Student: The target is a UPF0033 domain-containing protein from Sutterellaceae, possibly just one domain of it, and the binder is a nanobody, numbered sequentially along its chain.

Target: MLDLRGMACPLPVLRTKKALAKKAAGDVVEVLTDDPHAVPDIRLFCEQSGHILVAQEMQADGKTTKHVVKHRP

Starting nanobody: QVQLVESGGSLVQPGGSLRLSCAASGRTSSIEAIGWFRQAPGKEREFVAAIILDIGLTNYADSAKGRFTLSRDNTKNTVYLQMNSLKPDDTAVYYCAAFEDDEDDRYSYENAYWGQGTQVTVSS

This is the structural model for those sequences.
Amino acid sequence: MLDLRGMACPLPVLRTKKALAKKAAGDVVEVLTDDPHAVPDIRLFCEQSGHILVAQEMQADGKTTKHVVKHRP
Amino acid sequence: QVQLVESGGSLVQPGGSLRLSCAASGRTSSIEAIGWFRQAPGKEREFVAAIILDIGLTNYADSAKGRFTLSRDNTKNTVYLQMNSLKPDDTAVYYCAAFEDDEDDRYSYENAYWGQGTQVTVSS
């Protein structure tokens, strides 16, 4: 679980990218963000990098989004 | 050490266009992303657009989408912000920032390199 709440663009993508670079194919990273712009940013990052965006789920507090990202094959 | 120099800021009328430049010099090989930010009088600095250099990914703030375009010239270590359909609300000092690859994963605005800023004024 990578907690990126309190971070604004472009930091969530940079930190997510770095975390995935330390993972192997098929590994999952879970990321928390509260910057609304991180949602489309992380989605675009996954599309361009080939990592699989498994889920983006708004959490019960109505502010935090949990991103579930699977490292590309 | 990385130095950033912004240029291209000017006075323009609403609906006009400007192209800002951010020229990077020094030890630029470690730069992972370059972003544009702006700060209007009495407001906090806000994100405008950024490019993640190794994958070419560009991200835009909602206020910039459809009007502003990032591009770069790899031969000059320069990133451009093309601003079209300018509105008075776009009036601000525009800063570029460089985010280095950090072995300790400490990406932050405090650890970024910032330029001096270039003034954009949109006024009728």

Where is the site?

Tutor: It spans the target's Ala8–Pro10 loop and two helical stretches. One carries Leu11, Val13 and Leu14 beside the basic Arg15, Lys17, Lys18 and Lys22; the other carries His37, Pro40, Asp41, Leu44, Phe45 and Gln48. All structures and binding effects here are predicted from modelled interfaces, not measured. Each nanobody mutant is compared with the reference, the best design so far.

Student: Gly56, in CDR2, has no steady contact with the target. What happens to binding with Gly56Ser?

Tutor: It is predicted to stay roughly unchanged. Serine finds no lasting partner either, which probably explains the indifference. The reference keeps glycine.

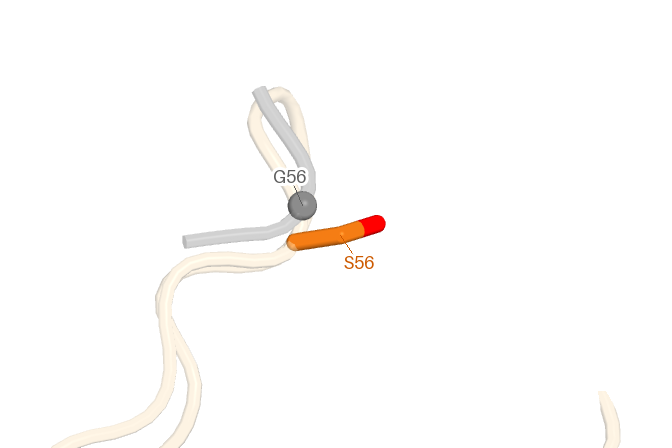
Gly56Ser, with the old side chain gray and the new one orange; target residues, blue in these close-ups, are too distant to appear. Dashes in these pictures mark polar contacts in a single prediction; a bond that most other predictions lack is treated as absent in the text.

Student: Tyr107, in CDR3, rests against the target's Leu14, Arg15 and Lys18. Would Tyr107Trp be worth keeping?

Tutor: Not especially; predicted binding barely moves. Tryptophan covers the same residues. Either ring can plausibly lie along leucine and the hydrocarbon stems of arginine and lysine, so tyrosine stays.

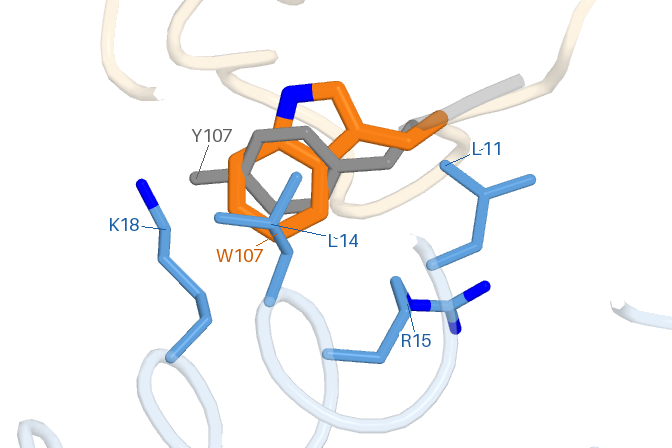
Tyr107Trp with the target's Leu11, Leu14, Arg15 and Lys18.

Student: Glu32, in CDR1, touches the target's Leu14 and forms a salt bridge with Lys17. Could Glu32Val weaken the interaction?

Tutor: Unlikely; the prediction is similar, and the reference stands. Valine loses the bridge and only grazes Leu14. The loss may be tolerable because the binder's Asp54 also pairs with Lys17.

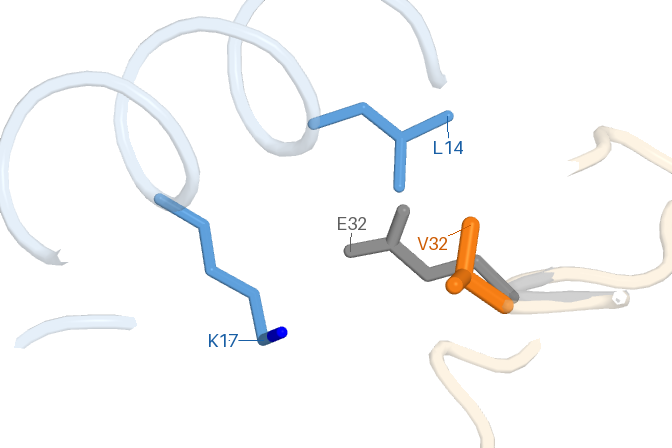
Glu32Val with the target's Leu14 and Lys17.

Student: Tyr109, in CDR3, hydrogen-bonds to the backbone of the target's Cys9 and lies against Cys9 and Leu11. Should I prioritize Tyr109Pro?

Tutor: No, predicted binding falls. Proline makes no steady contact with the target. It lacks tyrosine's reach and hydroxyl, the likely cause, and may also constrain the loop.

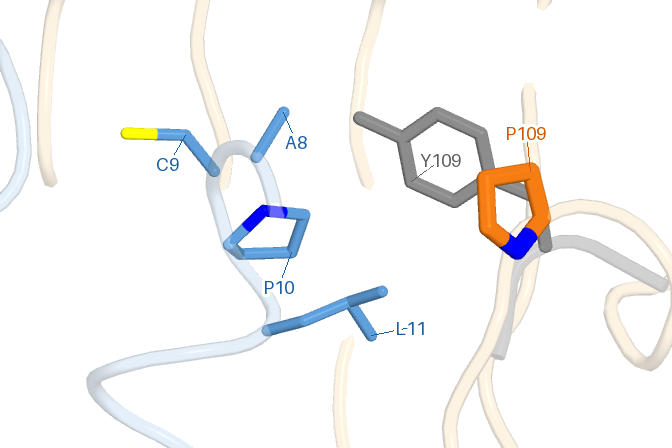
Tyr109Pro with the target's Ala8, Cys9, Pro10 and Leu11.

Student: Asp54, in CDR2, forms a salt bridge with the target's Lys17. How would you characterise Asp54Val?

Tutor: Improved binding is predicted, so this mutant becomes the reference. Valine merely brushes the target's Leu14 and Gln48, but its neighbours shift. The binder's Ala33 and Ile52 trade Leu14 for Pro10, Ala50 leaves Pro10, and Ile55 gains the target's Asp41. The benefit may come from this reseating, with Glu32 still there to pair with Lys17.

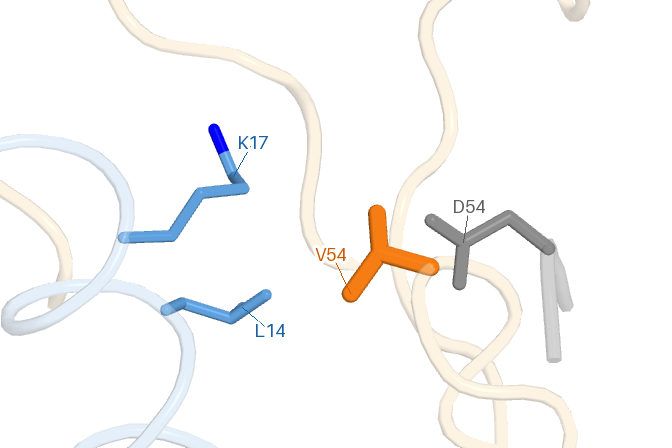
Asp54Val with the target's Leu14 and Lys17, the old binder laid onto the new pose.

Student: In this reference, Glu32 still meets the target's Leu14 and Lys17. Is binding diminished in Glu32Ala?

Tutor: Yes, the model has it diminished, so glutamate stays. Alanine keeps Leu14 but loses the salt bridge, although the binder's Asp101 picks up Lys17. Perhaps Glu32 matters more with Asp54 gone. Since the valine mutant still has Asp54, we cannot separate the effects of side chain and background.

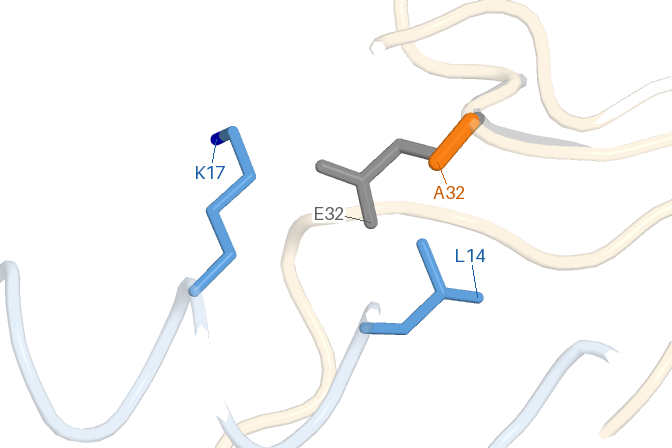
Glu32Ala with the target's Leu14 and Lys17.

Student: Tyr107 now has a backbone hydrogen bond to the target's Arg15, besides covering Leu14, Arg15 and Lys18. What happens with Tyr107Phe?

Tutor: Binding is predicted to weaken, and the change is dropped. Phenylalanine retains Leu14, Arg15 and the hydrogen bond but misses Lys18, and other contacts shuffle. Tyrosine and tryptophan both reach Lys18, suggesting that a longer ring system with a polar group suits this basic patch.

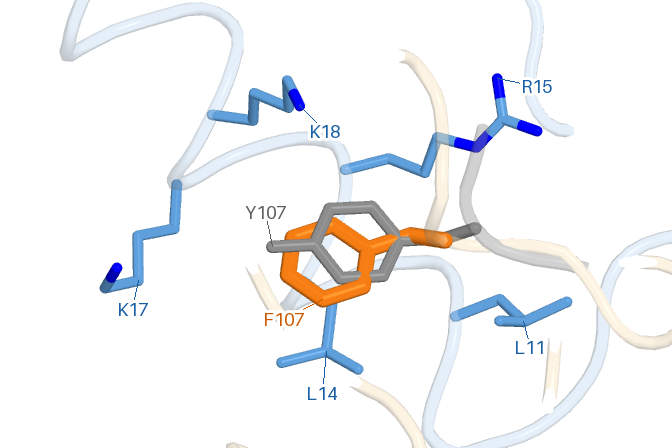
Tyr107Phe with the target's Leu11, Leu14, Arg15, Lys17 and Lys18.

Student: Thr58, in CDR2, has no lasting target contact. Would Thr58Lys be worth adopting?

Tutor: No, predicted binding declines. Lysine makes no steady contact either, so direct interactions do not explain it. The effect may be indirect: the binder's Ile55 loses the target's Asp41 and its hydrogen bond to Gln48, while Glu32 loses Leu14 and Phe99 gains it.

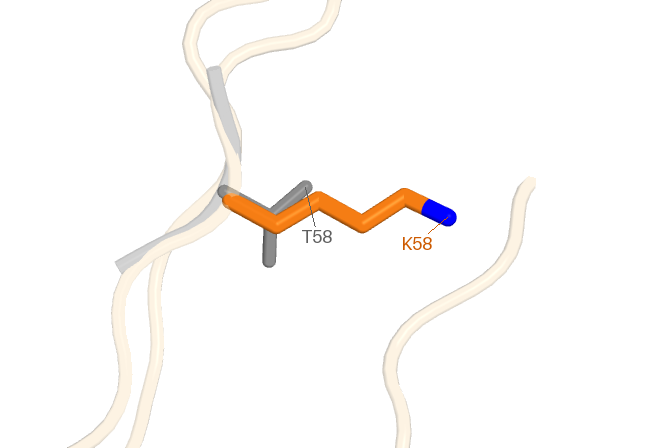
Thr58Lys, the old binder laid onto the new pose, with no target residue near enough to draw.

Student: Phe99, in CDR3, sits against the target's Pro10 and Leu11. Could Phe99Asn weaken the interaction?

Tutor: Yes, it is predicted to weaken it greatly, so phenylalanine stays. The mutant has no reliable modelled pose, leaving no new contacts to describe. A small polar amide is presumably a poor replacement for a broad ring on this nonpolar surface.

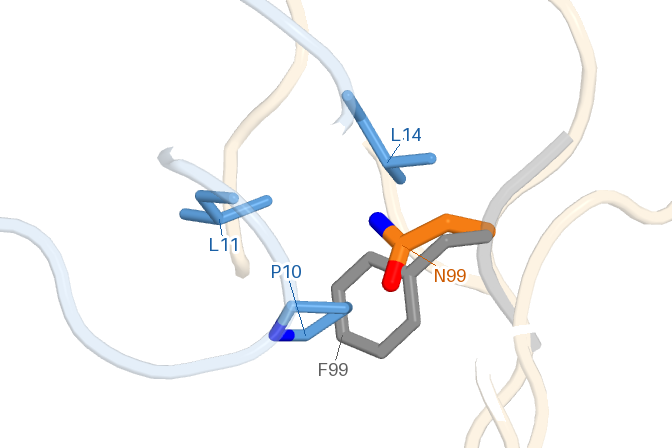
Phe99Asn with the target's Pro10, Leu11 and Leu14.

Student: Ile55, in CDR2, nestles against the target's Asp41, Leu44 and Phe45, and its backbone hydrogen-bonds to Gln48. Should I prioritize Ile55Leu?

Tutor: No, predicted binding falls sharply. Leucine keeps only Phe45, and contacts rearrange across the interface. The two side chains are the same size and similarly hydrophobic, so shape is the likely issue: isoleucine branches right beside the backbone, leucine one carbon farther out.

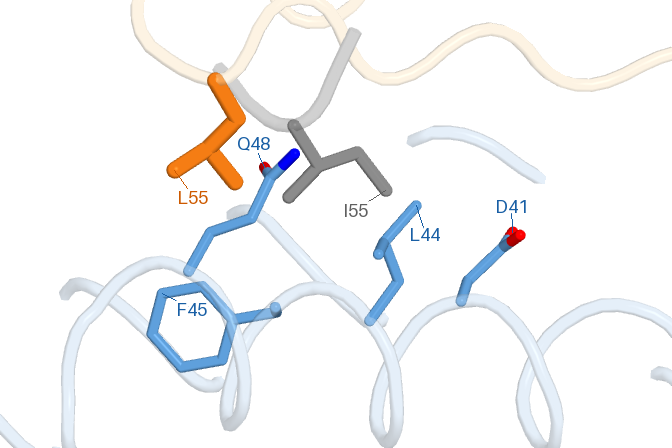
Ile55Leu with the target's Asp41, Leu44, Phe45 and Gln48.

Student: Back to Tyr107, lying across the target's Leu14, Arg15 and Lys18. What is the outcome of Tyr107Ser?

Tutor: Impaired binding is predicted, and tyrosine remains. Serine just skims Leu11 and Arg15. The binder's Phe99 gains Leu14 and Asp102 gains a backbone hydrogen bond to Lys18, apparently without compensating. Taken with phenylalanine, this suggests that neither a hydroxyl nor a plain ring suffices alone.

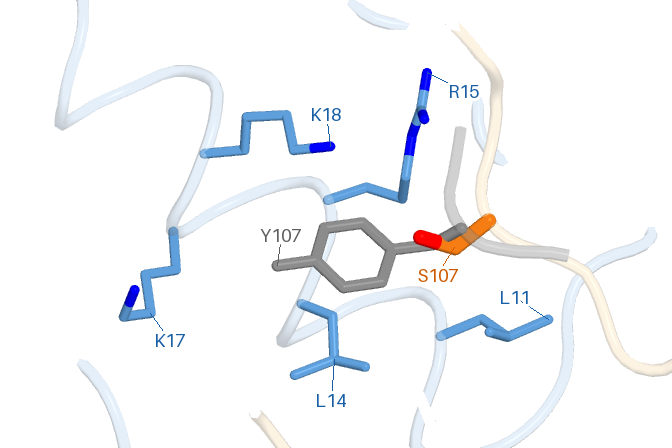
Tyr107Ser with the target's Leu11, Leu14, Arg15, Lys17 and Lys18.

Student: Asn59, in CDR2, touches the target's Cys9 and His37 and hydrogen-bonds to Asp41. Is binding diminished in Asn59Ser?

Tutor: Yes, according to the prediction, so asparagine stays. Serine preserves the bond to Asp41 but loses Cys9 and His37, and the binder's Ile55 loses Asp41 and its bond to Gln48. Asparagine probably contributes by filling space as well as by hydrogen bonding.

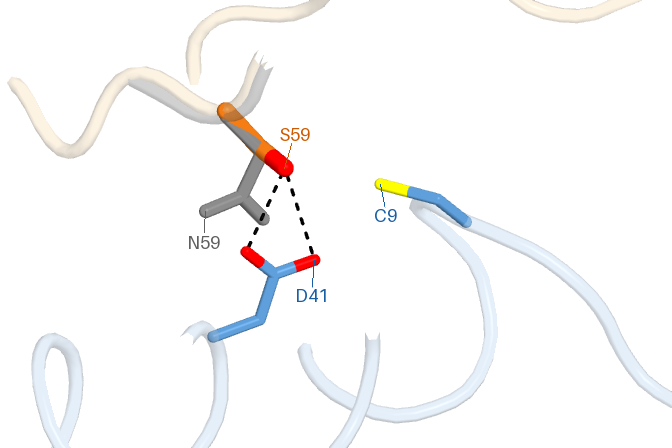
Asn59Ser with the target's Cys9 and Asp41, the old binder laid onto the new pose.

Student: Leu57, in CDR2, leans on the target's Asp41 and Leu44. What happens if we go with Leu57Gln?

Tutor: Predicted binding improves, and this becomes the reference, carrying Val54 with it. Glutamine keeps Leu44 and gives up Asp41. No new contact explains the gain, though a polar tip may be more comfortable near the charged aspartate while the stem still rests on leucine.

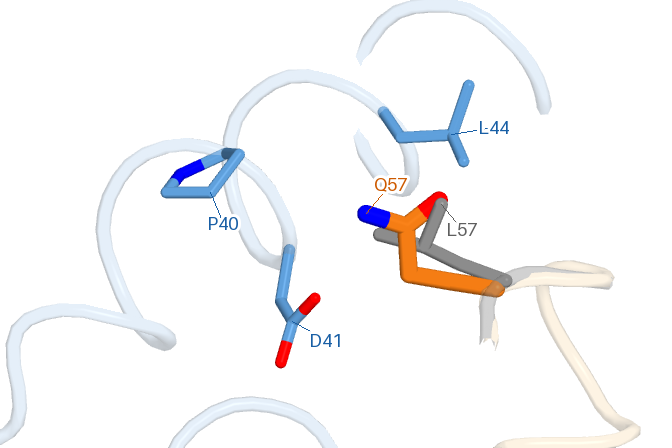
Leu57Gln with the target's Pro40, Asp41 and Leu44.

Student: Ile55 still contacts the target's Asp41, Leu44, Phe45 and Gln48. Would Ile55Val be worth keeping?

Tutor: No, binding is expected to decline. Valine holds Leu44, Phe45 and the backbone bond to Gln48, but loses Asp41. The binder's Ile52 also loses the target's Cys9, while Val54 gains Lys17. Sharing isoleucine's branching may preserve much of the fit, but valine is one carbon smaller.

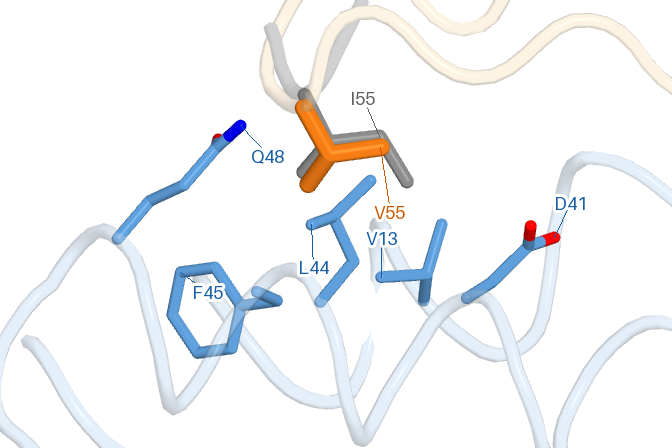
Ile55Val with the target's Val13, Asp41, Leu44, Phe45 and Gln48.

Student: Starting from those same isoleucine contacts, could Ile55Met weaken the interaction?

Tutor: Yes, severely in the prediction, so isoleucine stays. Methionine lies against the target's Gln48 and Ser49 instead of Asp41, Leu44 and Phe45, and the binder's Asn59 loses its bond to Asp41. Like leucine, it lacks a branch beside the backbone, which may explain why both fare so poorly.

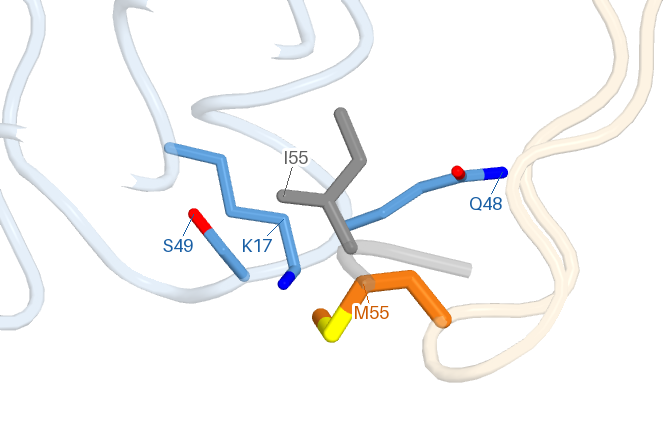
Ile55Met with the target's Lys17, Gln48 and Ser49, the old binder laid onto the new pose.

Student: Asp101, in CDR3, forms a salt bridge with the target's Lys18. Should I prioritize Asp101Ser?

Tutor: There is no particular reason to; predicted binding is about the same, and the reference stands. Serine has no steady contact, and the binder's Asp105 also slips off Lys18. The bridge may contribute little, as is common when water competes for charged groups.

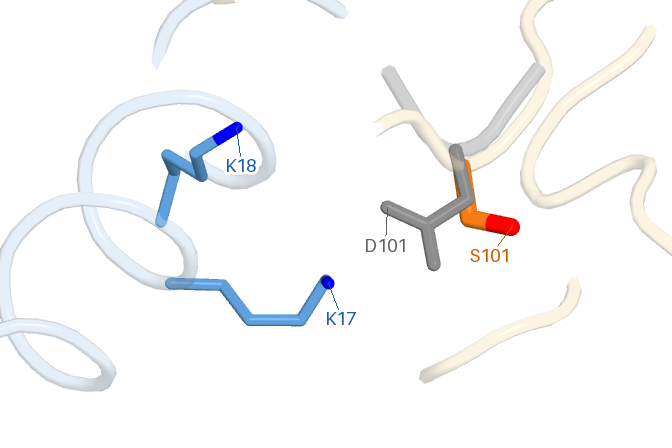
Asp101Ser with the target's Lys17 and Lys18.

Student: Tyr109 still hydrogen-bonds to the backbone of the target's Cys9 and touches Leu11. How would you characterise Tyr109Leu?

Tutor: Greatly impaired binding is predicted, so it is set aside. Leucine hardly reaches Leu11 and loses the hydrogen bond. Along with proline, it suggests that hydrophobicity alone is insufficient, although neither mutant separates the value of the ring from that of the hydroxyl.

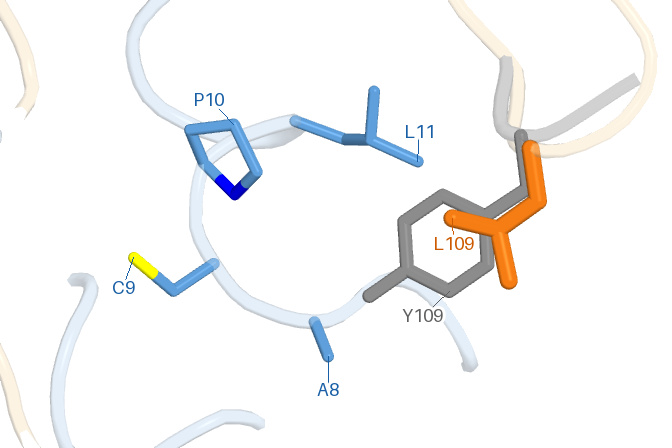
Tyr109Leu with the target's Ala8, Cys9, Pro10 and Leu11.

Student: Which design comes out best overall?

Tutor: The one carrying Asp54Val and Leu57Gln. It is predicted to bind far better than the start, with a confidently modelled interface.

Final nanobody: QVQLVESGGSLVQPGGSLRLSCAASGRTSSIEAIGWFRQAPGKEREFVAAIILVIGQTNYADSAKGRFTLSRDNTKNTVYLQMNSLKPDDTAVYYCAAFEDDEDDRYSYENAYWGQGTQVTVSS

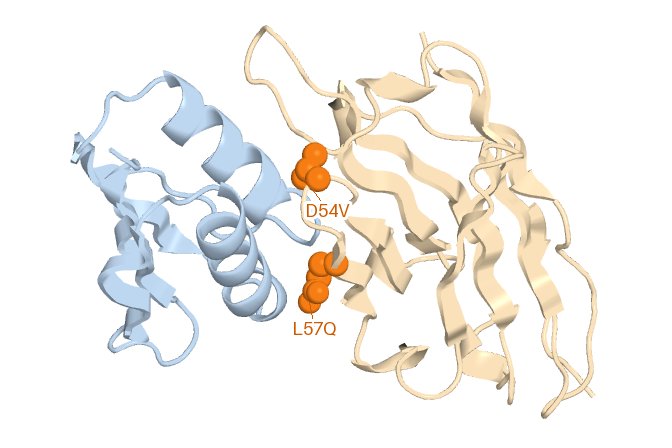
The final complex, with the target pale blue, the binder pale orange and side chains differing from the start as orange spheres.

Student: So what does this target want from a binder?

Tutor: The predictions favor aromatic side chains in CDR3: Phe99 on the target's Pro10, Leu11 and Leu14, Tyr109 bonding to the Cys9 backbone, and tyrosine at 107 spanning Leu14, Arg15 and Lys18, where tryptophan does about as well in the starting design.

In CDR2, they favor isoleucine at 55 against the target's Asp41, Leu44 and Phe45, and asparagine at 59 to bond with Asp41 while reaching Cys9 and His37. Valine is preferred over aspartate at 54, and glutamine over leucine at 57.

Salt bridges appear unequal in value. The binder's Asp54 and Asp101 can go without a predicted cost, but with Val54 in place the predictions favor keeping Glu32 opposite the target's Lys17. They argue against shrinking the aromatics or Asn59, placing lysine at 58, and replacing Ile55 even with a similar hydrophobic residue.